Biochemist: A leucine on one helix of the target sits in the middle of this site. The protein is an AP10-like non-specific lipid-transfer protein from Myrtoideae.

The target sequence is MGSTTSNRQLAAKVLFFLIIMFMSSNPANSITCQDALKVILPCGPFALGTVPPPPSAACCSGAHTLASMADSTEARRTLCQCYKDIPPSVGIKPERVQQIPQYCKVDVTIPTDPHVDCSSIP

The starting minibinder is NNKFLKFILKQYAPILLKYKKIKKSEGDEDEAEELEELEQNLDWMKKVLRKDPEMREEFEEAEELLEA

Predicted starting complex, target first:
């Protein structure tokens, strides 16, 4: 006869509290890398260099949406980390990525230094 | 850690289905431009998924299911 109330109730309360804390903390200011990638996905051909400039209309629309998502220091730091986490083997060309704001008329600065500390971004 | 590539794989099916739906509709010059953009998007996604041995295996399985 095992303990029927202690372990399950305590674990459930702790798990429920942790879930609520994650869900409650910064839900409006919290963006995910998946949300960002979904929005900017049409920029892939341009960023990989498989198509010539300029970026597609879909890419630029995504870039504008991404810029509006980057409306807080936390969002910009998260996006910085998302970009750094893309595996180098994917073949993203940094010079192409840096051209997107200019072509799409988006006021954003993308780090060129792979050693940048994302926590230093204002 | 393959979080980026796993996400790319998850997006492949919805984009392919959108491509097939537009391709099935009546030929329209405006839709032909959208089809080309979708093809380019699908093409790069396949290339990056096929570079990673683990993701390549998952991608080829998913591709077979989408053909059925």
């Amino acid at each position: 006869m095992g303990s029927t109330t202690s372990n399950r109730q305590l674990a459930a309360k702790v798990l429920f509290f942790l879930i609520i804390m994650f869900m409650s903390s910064n839900p409006a200011n919290s963006i995910t890398c998946q949300d960002a990638l979904k929005v900017i996905l049409p920029c892939g051909p341009f960023a990989l260099g498989t198509v010539p400039p300029p970026p597609s209309a879909a890419c630029c629309s995504g870039a504008h949406t991404l810029a509006s998502m980057a409306d807080s220091t936390e969002a910009r730091r998260t996006l910085c980390q998302c970009y750094k986490d893309i595996p180098p083997s994917v073949g993203i060309k940094p010079e192409r990525v840096q051209q997107i704001p200019q072509y799409c008329k988006v006021d954003v600065t993308i780090p060129t230094d792979p050693h940048v500390d994302c926590s230093s971004i204002p | 850690n393959n979080k980026f590539l796993k996400f790319i794989l998850k997006q492949y099916a919805p984009i392919l289905l959108k491509y097939k739906k537009i391709k099935k509709s009546e030929g329209d010059e405006d839709e032909a431009e959208e089809l080309e953009e979708l093809e380019q998007n699908l093409d790069w996604m396949k290339k990056v998924l096929r570079k990673d041995p683990e993701m390549r295996e998952e991608f080829e399985e998913a591709e077979e299911l989408l053909e059925a």

How do they meet?

Structural biologist: That leucine, Leu41, lies in a largely nonpolar patch. From the binder's first helix, Phe4 rests against target Leu37, Ile86, Pro87 and Val90, with Phe7 covering Gln34, Leu37 and Lys38. Its second helix supplies Gln40, Trp44, Met45, Val48 and Lys51. Every structure and binding effect we discuss is a computed prediction, with no measurement behind it.

Biochemist: What do N41T and W44F do together?

Structural biologist: They are predicted to improve binding greatly, and this candidate becomes the reference. Binder Asn41 only grazed target Leu41, Pro42 and Pro45, whereas Thr41 settles against Leu41. Phe44 keeps the tryptophan's partners: Leu41, Gly44, Pro45 and Leu48. Binder Glu37 also gains a hydrogen bond to the backbone of target Ala57. Threonine's methyl group and a smaller ring may suit this nonpolar surface, but neither substitution can be credited alone.

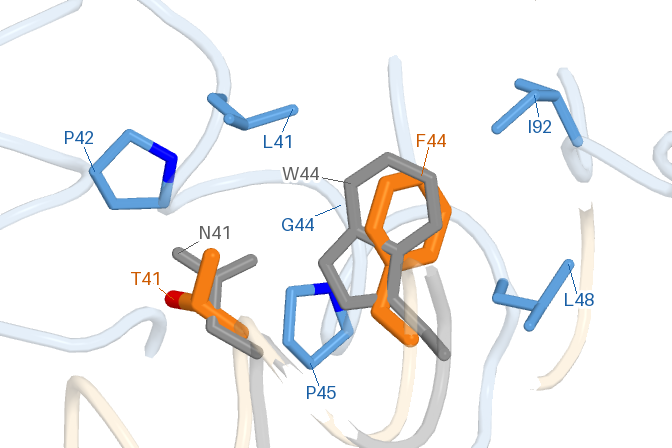
W44F and N41T beside target Leu41, Pro42, Gly44, Pro45, Leu48 and Ile92, with old side chains gray, new ones orange and target residues blue. Throughout, dashed lines are the polar contacts of just the one model drawn; the discussion ignores those that don't recur across predictions.

Biochemist: And D28S?

Structural biologist: It is computed to be neutral, so the reference stands. Neither aspartate nor serine makes lasting contact with the target from this binder loop.

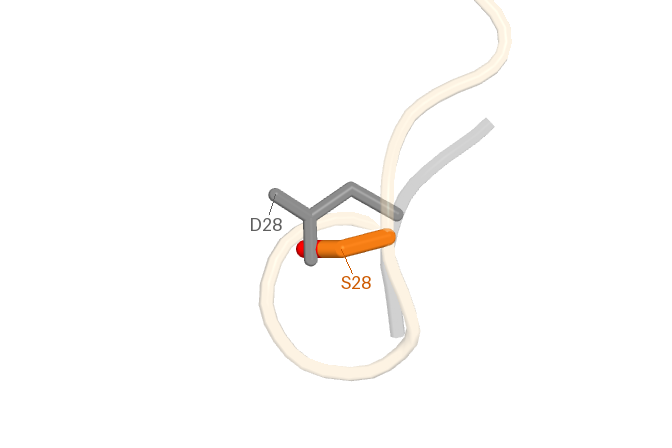
D28S, with no target residue near enough to draw.

Biochemist: How about E39A with M45I?

Structural biologist: Predicted binding is essentially unchanged, and the pair is dropped. Binder position 39 stays clear of the target. Ile45 gives up methionine's contact with target Leu41, while binder Gln11 packs against that leucine, perhaps compensating.

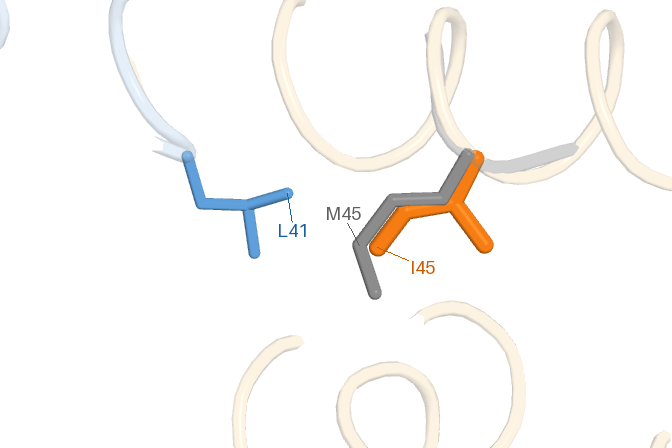
M45I beside target Leu41.

Biochemist: What follows from E37L?

Structural biologist: That substitution is computed to be unfavorable and is left behind. Binder Glu37 lies against target Ser56 and hydrogen-bonds to the Ala57 backbone. Leucine touches Ala58 instead, and its side chain cannot hydrogen-bond. Binder Val48 gains target Leu48, but Phe44 loses Leu41. This edge of the site seems to prefer a polar partner.

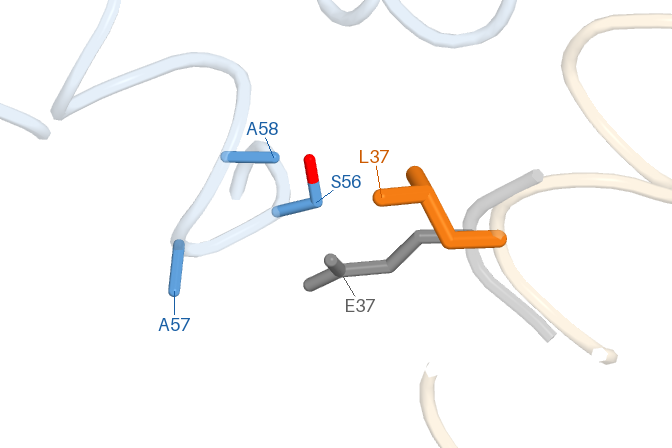
E37L near target Ser56, Ala57 and Ala58.

Biochemist: What about K3M plus E57K?

Structural biologist: The prediction hardly moves, so we keep the reference. These positions, in the binder's first and third helices, have no stable target contact before or after.

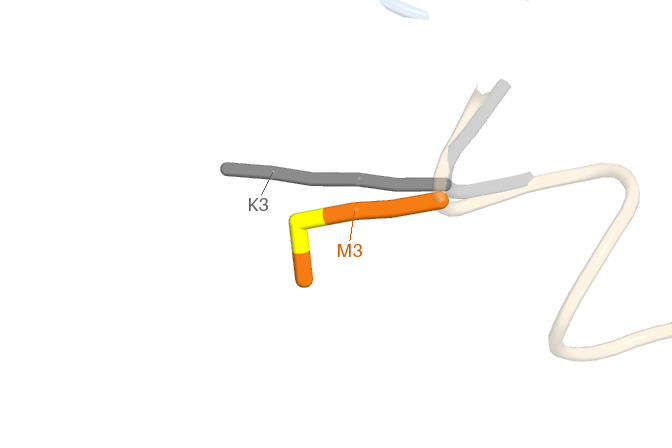
K3M, with no target residue in drawing range.

Biochemist: Suppose K3M comes with K21R and E33R?

Structural biologist: That candidate is predicted to improve binding and takes over as the reference. The contacts don't explain why. Binder positions 3 and 21 remain away from the target, and Arg33 loses the faint touch Glu33 had with target Ala57. The added positive charge might matter, but no substitution is isolated.

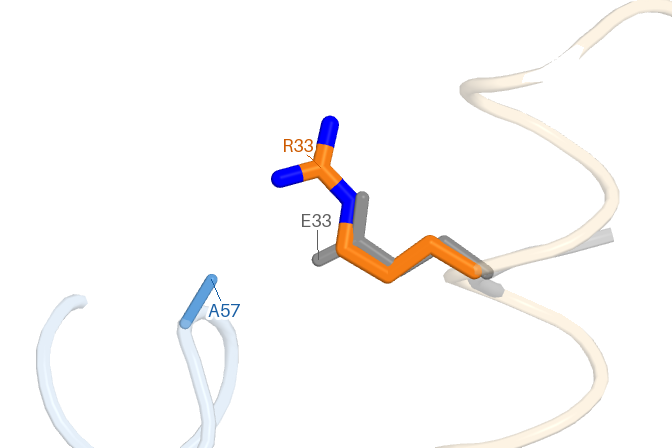
E33R near target Ala57.

Biochemist: What does L5Y do?

Structural biologist: It is computed to make no real difference and is not kept. Leu5, in the binder's first helix, just brushes target Val90. Tyrosine reaches Pro87 and Val90 and hydrogen-bonds to Ser89, while binder Lys51 adds packing against Val90. Extra contacts need not bring a predicted gain.

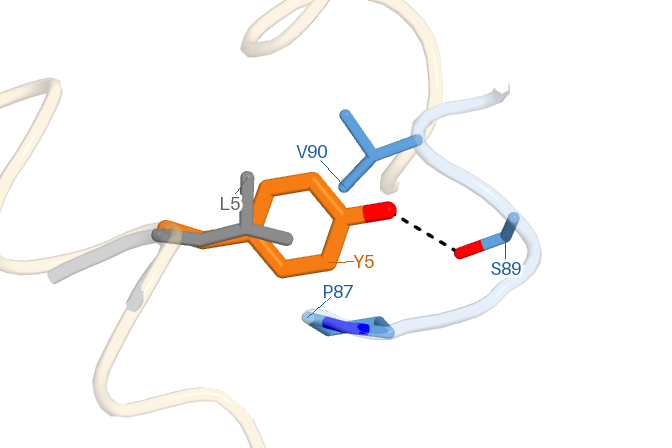
L5Y beside target Pro87, Ser89 and Val90.

Biochemist: And E37L on the present reference?

Structural biologist: Again it is predicted to impair binding, so the glutamate stays. Leucine only skims target Ser56 and Ala58, the hydrogen bond to Ala57 disappears, and binder Phe44 once more loses target Leu41. The repeat suggests that Glu37 helps seat the second helix.

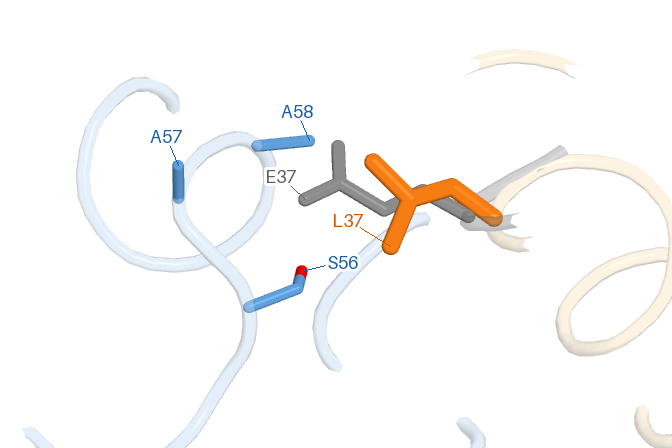
E37L alongside target Ser56, Ala57 and Ala58.

Biochemist: How does V48F fare?

Structural biologist: It is computed to be strongly unfavorable, and the reference holds. Binder Val48 fits against target Val90. With phenylalanine, the binder can no longer be placed reliably, so there are no new contacts to interpret. The ring is plausibly too bulky for the space.

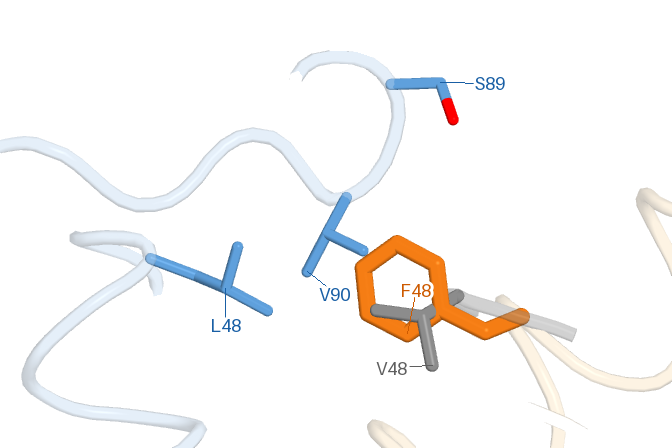
V48F near target Leu48, Ser89 and Val90.

Biochemist: What about I15M?

Structural biologist: Binding is predicted to stay much the same, and we retain isoleucine. From the binder's first helix, either nonpolar side chain makes only glancing contact with target Leu41.

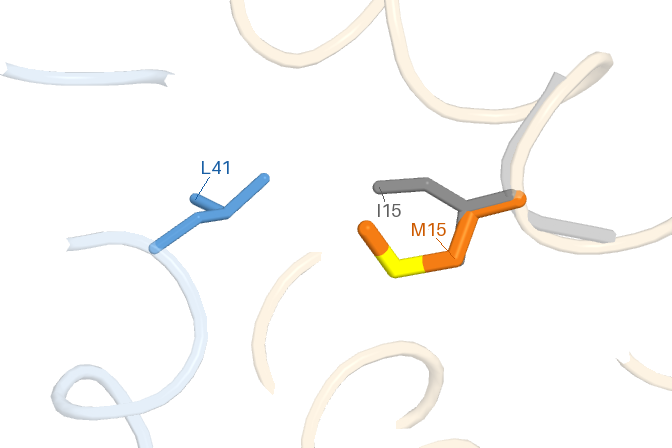
I15M near target Leu41.

Biochemist: And N2Y, F4L and Q40W in combination?

Structural biologist: They are predicted to impair binding severely and are discarded. In the reference, binder Asn2 grazes target Pro87, Phe4 spans Leu37, Ile86, Pro87 and Val90, and Gln40 rests on Pro45 and Val51. The candidate has no trustworthy bound arrangement. Leucine may underfill Phe4's place, or tryptophan may crowd Gln40's, but the three effects cannot be separated.

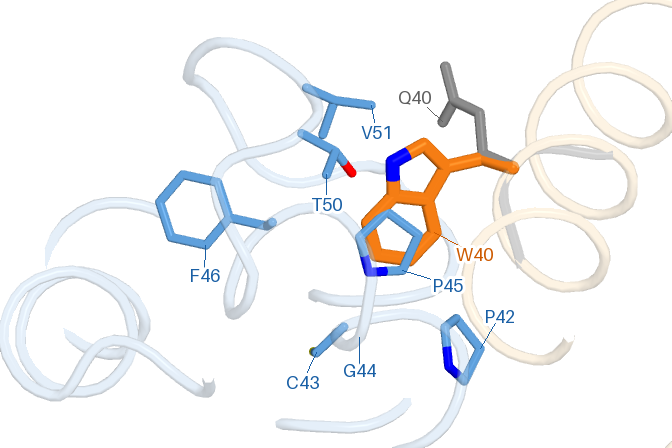
Q40W, with the variant overlaid on the earlier design's pose, near target Pro42, Cys43, Gly44, Pro45, Phe46, Thr50 and Val51.

Biochemist: What happens with Q11E?

Structural biologist: It is computed to be favorable, giving us a new reference. Gln11, in the binder's first helix, lightly touches target Lys38 and Leu41, and glutamate keeps only the light touch on Lys38. Binder Phe44 also gains target Ile92. Attraction between the carboxylate and the lysine is a reasonable inference, although no salt bridge appears.

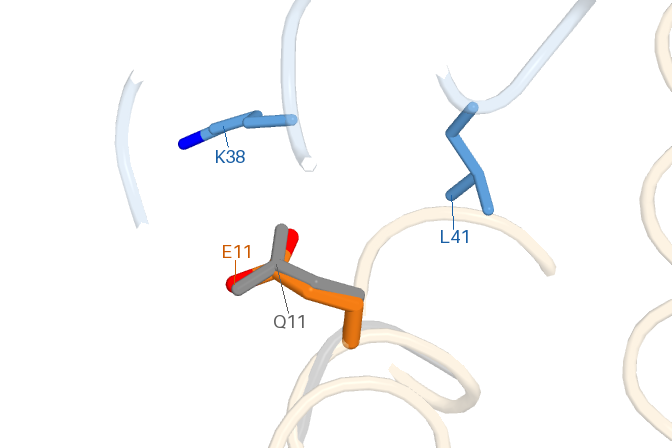
Q11E beside target Lys38 and Leu41.

Biochemist: What comes of F44Y with K47P?

Structural biologist: The pair is computed to be highly unfavorable and goes no further. Binder Tyr44 retains target Gly44, Pro45 and Leu48 but loses Leu41 and Ile92. Pro47 lacks lysine's slight contacts with target Leu48 and Thr50. Binder Met45 also leaves Leu41, and Lys51 loses its hydrogen bond to the Val90 backbone. A hydroxyl may sit poorly in this greasy patch, and proline may distort the second helix; either or both could be responsible.

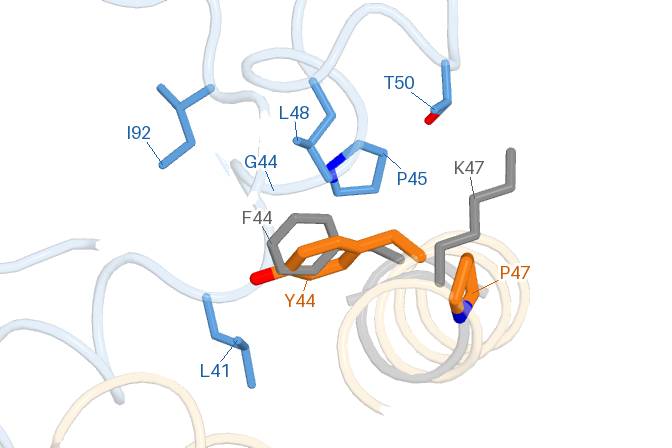
F44Y and K47P near target Leu41, Gly44, Pro45, Leu48, Thr50 and Ile92.

Biochemist: And V48Y with K51I?

Structural biologist: That candidate is predicted to impair binding markedly, so the reference remains. Binder Tyr48 still meets target Val90, but Ile51 loses lysine's backbone hydrogen bond, and the binder shifts. Its Met3, Phe7 and Phe44 pick up target Leu37, Leu41 and Val90, respectively, while Phe4 loses Ile86 and Phe44 loses Ile92. This fits the idea that a ring is too large at binder position 48, though the missing hydrogen bond could contribute.

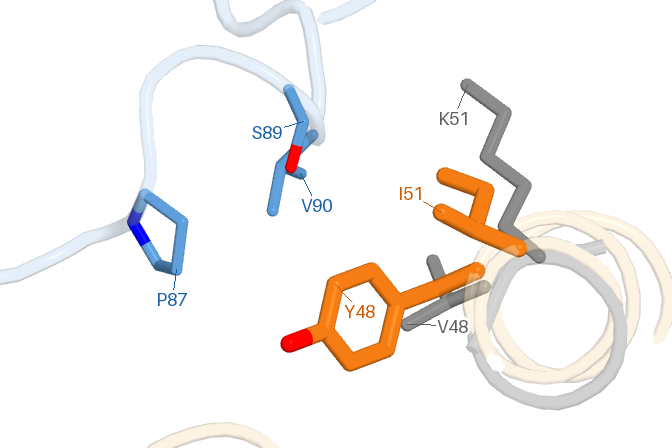
V48Y and K51I, with the old binder overlaid on the new pose, near target Pro87, Ser89 and Val90.

Biochemist: What is the effect of P14V?

Structural biologist: It is computed to be very unfavorable, and proline stays. Neither residue holds a contact with the target, yet binder Phe44 loses target Ile92. Pro14 may shape the binder's first helix in a way the interface depends on, but the contacts alone hardly account for so large an effect.

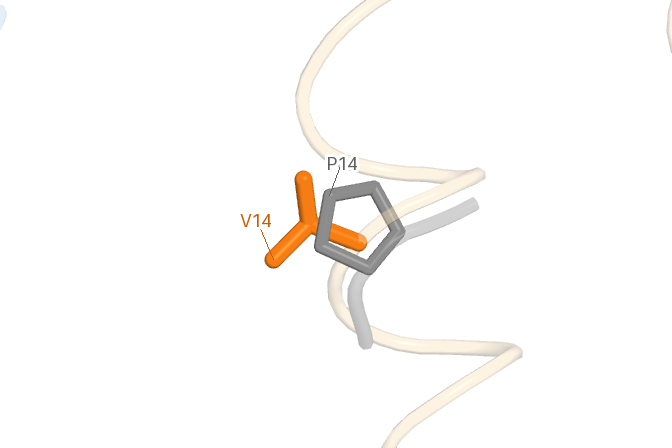
P14V, with no target residue close enough to show.

Biochemist: And N1S?

Structural biologist: It is predicted to improve binding and joins the reference. Neither asparagine nor serine at the binder's tip engages the target steadily, so the contacts offer no explanation.

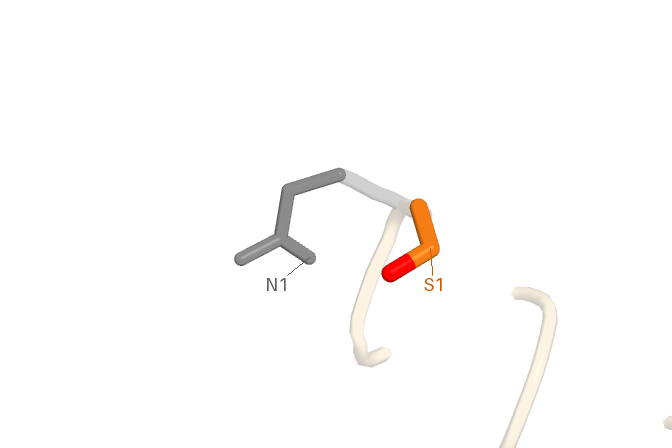
N1S, with no target residue nearby to draw.

Biochemist: Which design comes out best overall?

Structural biologist: That one, carrying N1S, K3M, Q11E, K21R, E33R, N41T and W44F. It is predicted to bind far better than the starting design, and its interface is modelled with confidence.

Its sequence is SNMFLKFILKEYAPILLKYKRIKKSEGDEDEARELEELEQTLDFMKKVLRKDPEMREEFEEAEELLEA

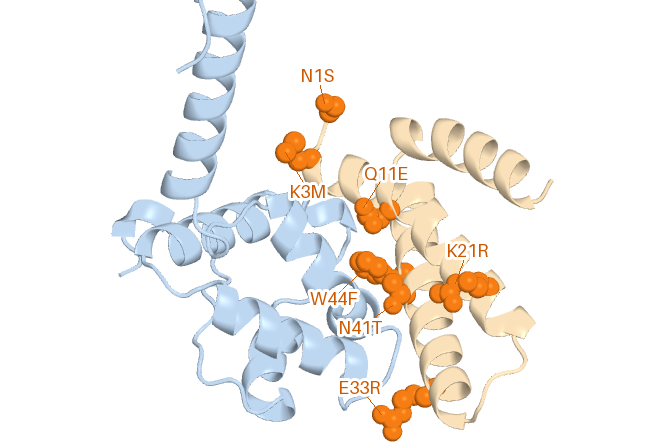
The whole final complex, with the target pale blue, the binder pale orange and side chains that differ from the start as orange spheres.

Biochemist: So what does this target want from a binder?

Structural biologist: The predictions favor a closely fitted nonpolar core. Binder Phe4 and Phe7 cover the stretch from target Leu37 to Val90, while Thr41, Phe44 and Met45 gather around target Leu41, with Phe44 extending to Pro45, Leu48 and Ile92. Binder position 48 suits a compact side chain such as valine against Val90.

Around that core, they favor polar residues: binder Glu37 and Lys51 hydrogen-bonding to the target backbone at Ala57 and Val90, Gln40 over Pro45 and Val51, and Glu11 near Lys38. Binder Pro14 is worth keeping despite its lack of contact.

They argue against leucine at binder position 37, valine at 14 and aromatic rings at 48. Shrinking Phe4, enlarging Gln40, adding a hydroxyl to Phe44, putting proline at 47 and removing Lys51 also call for caution, though each appears only alongside other substitutions.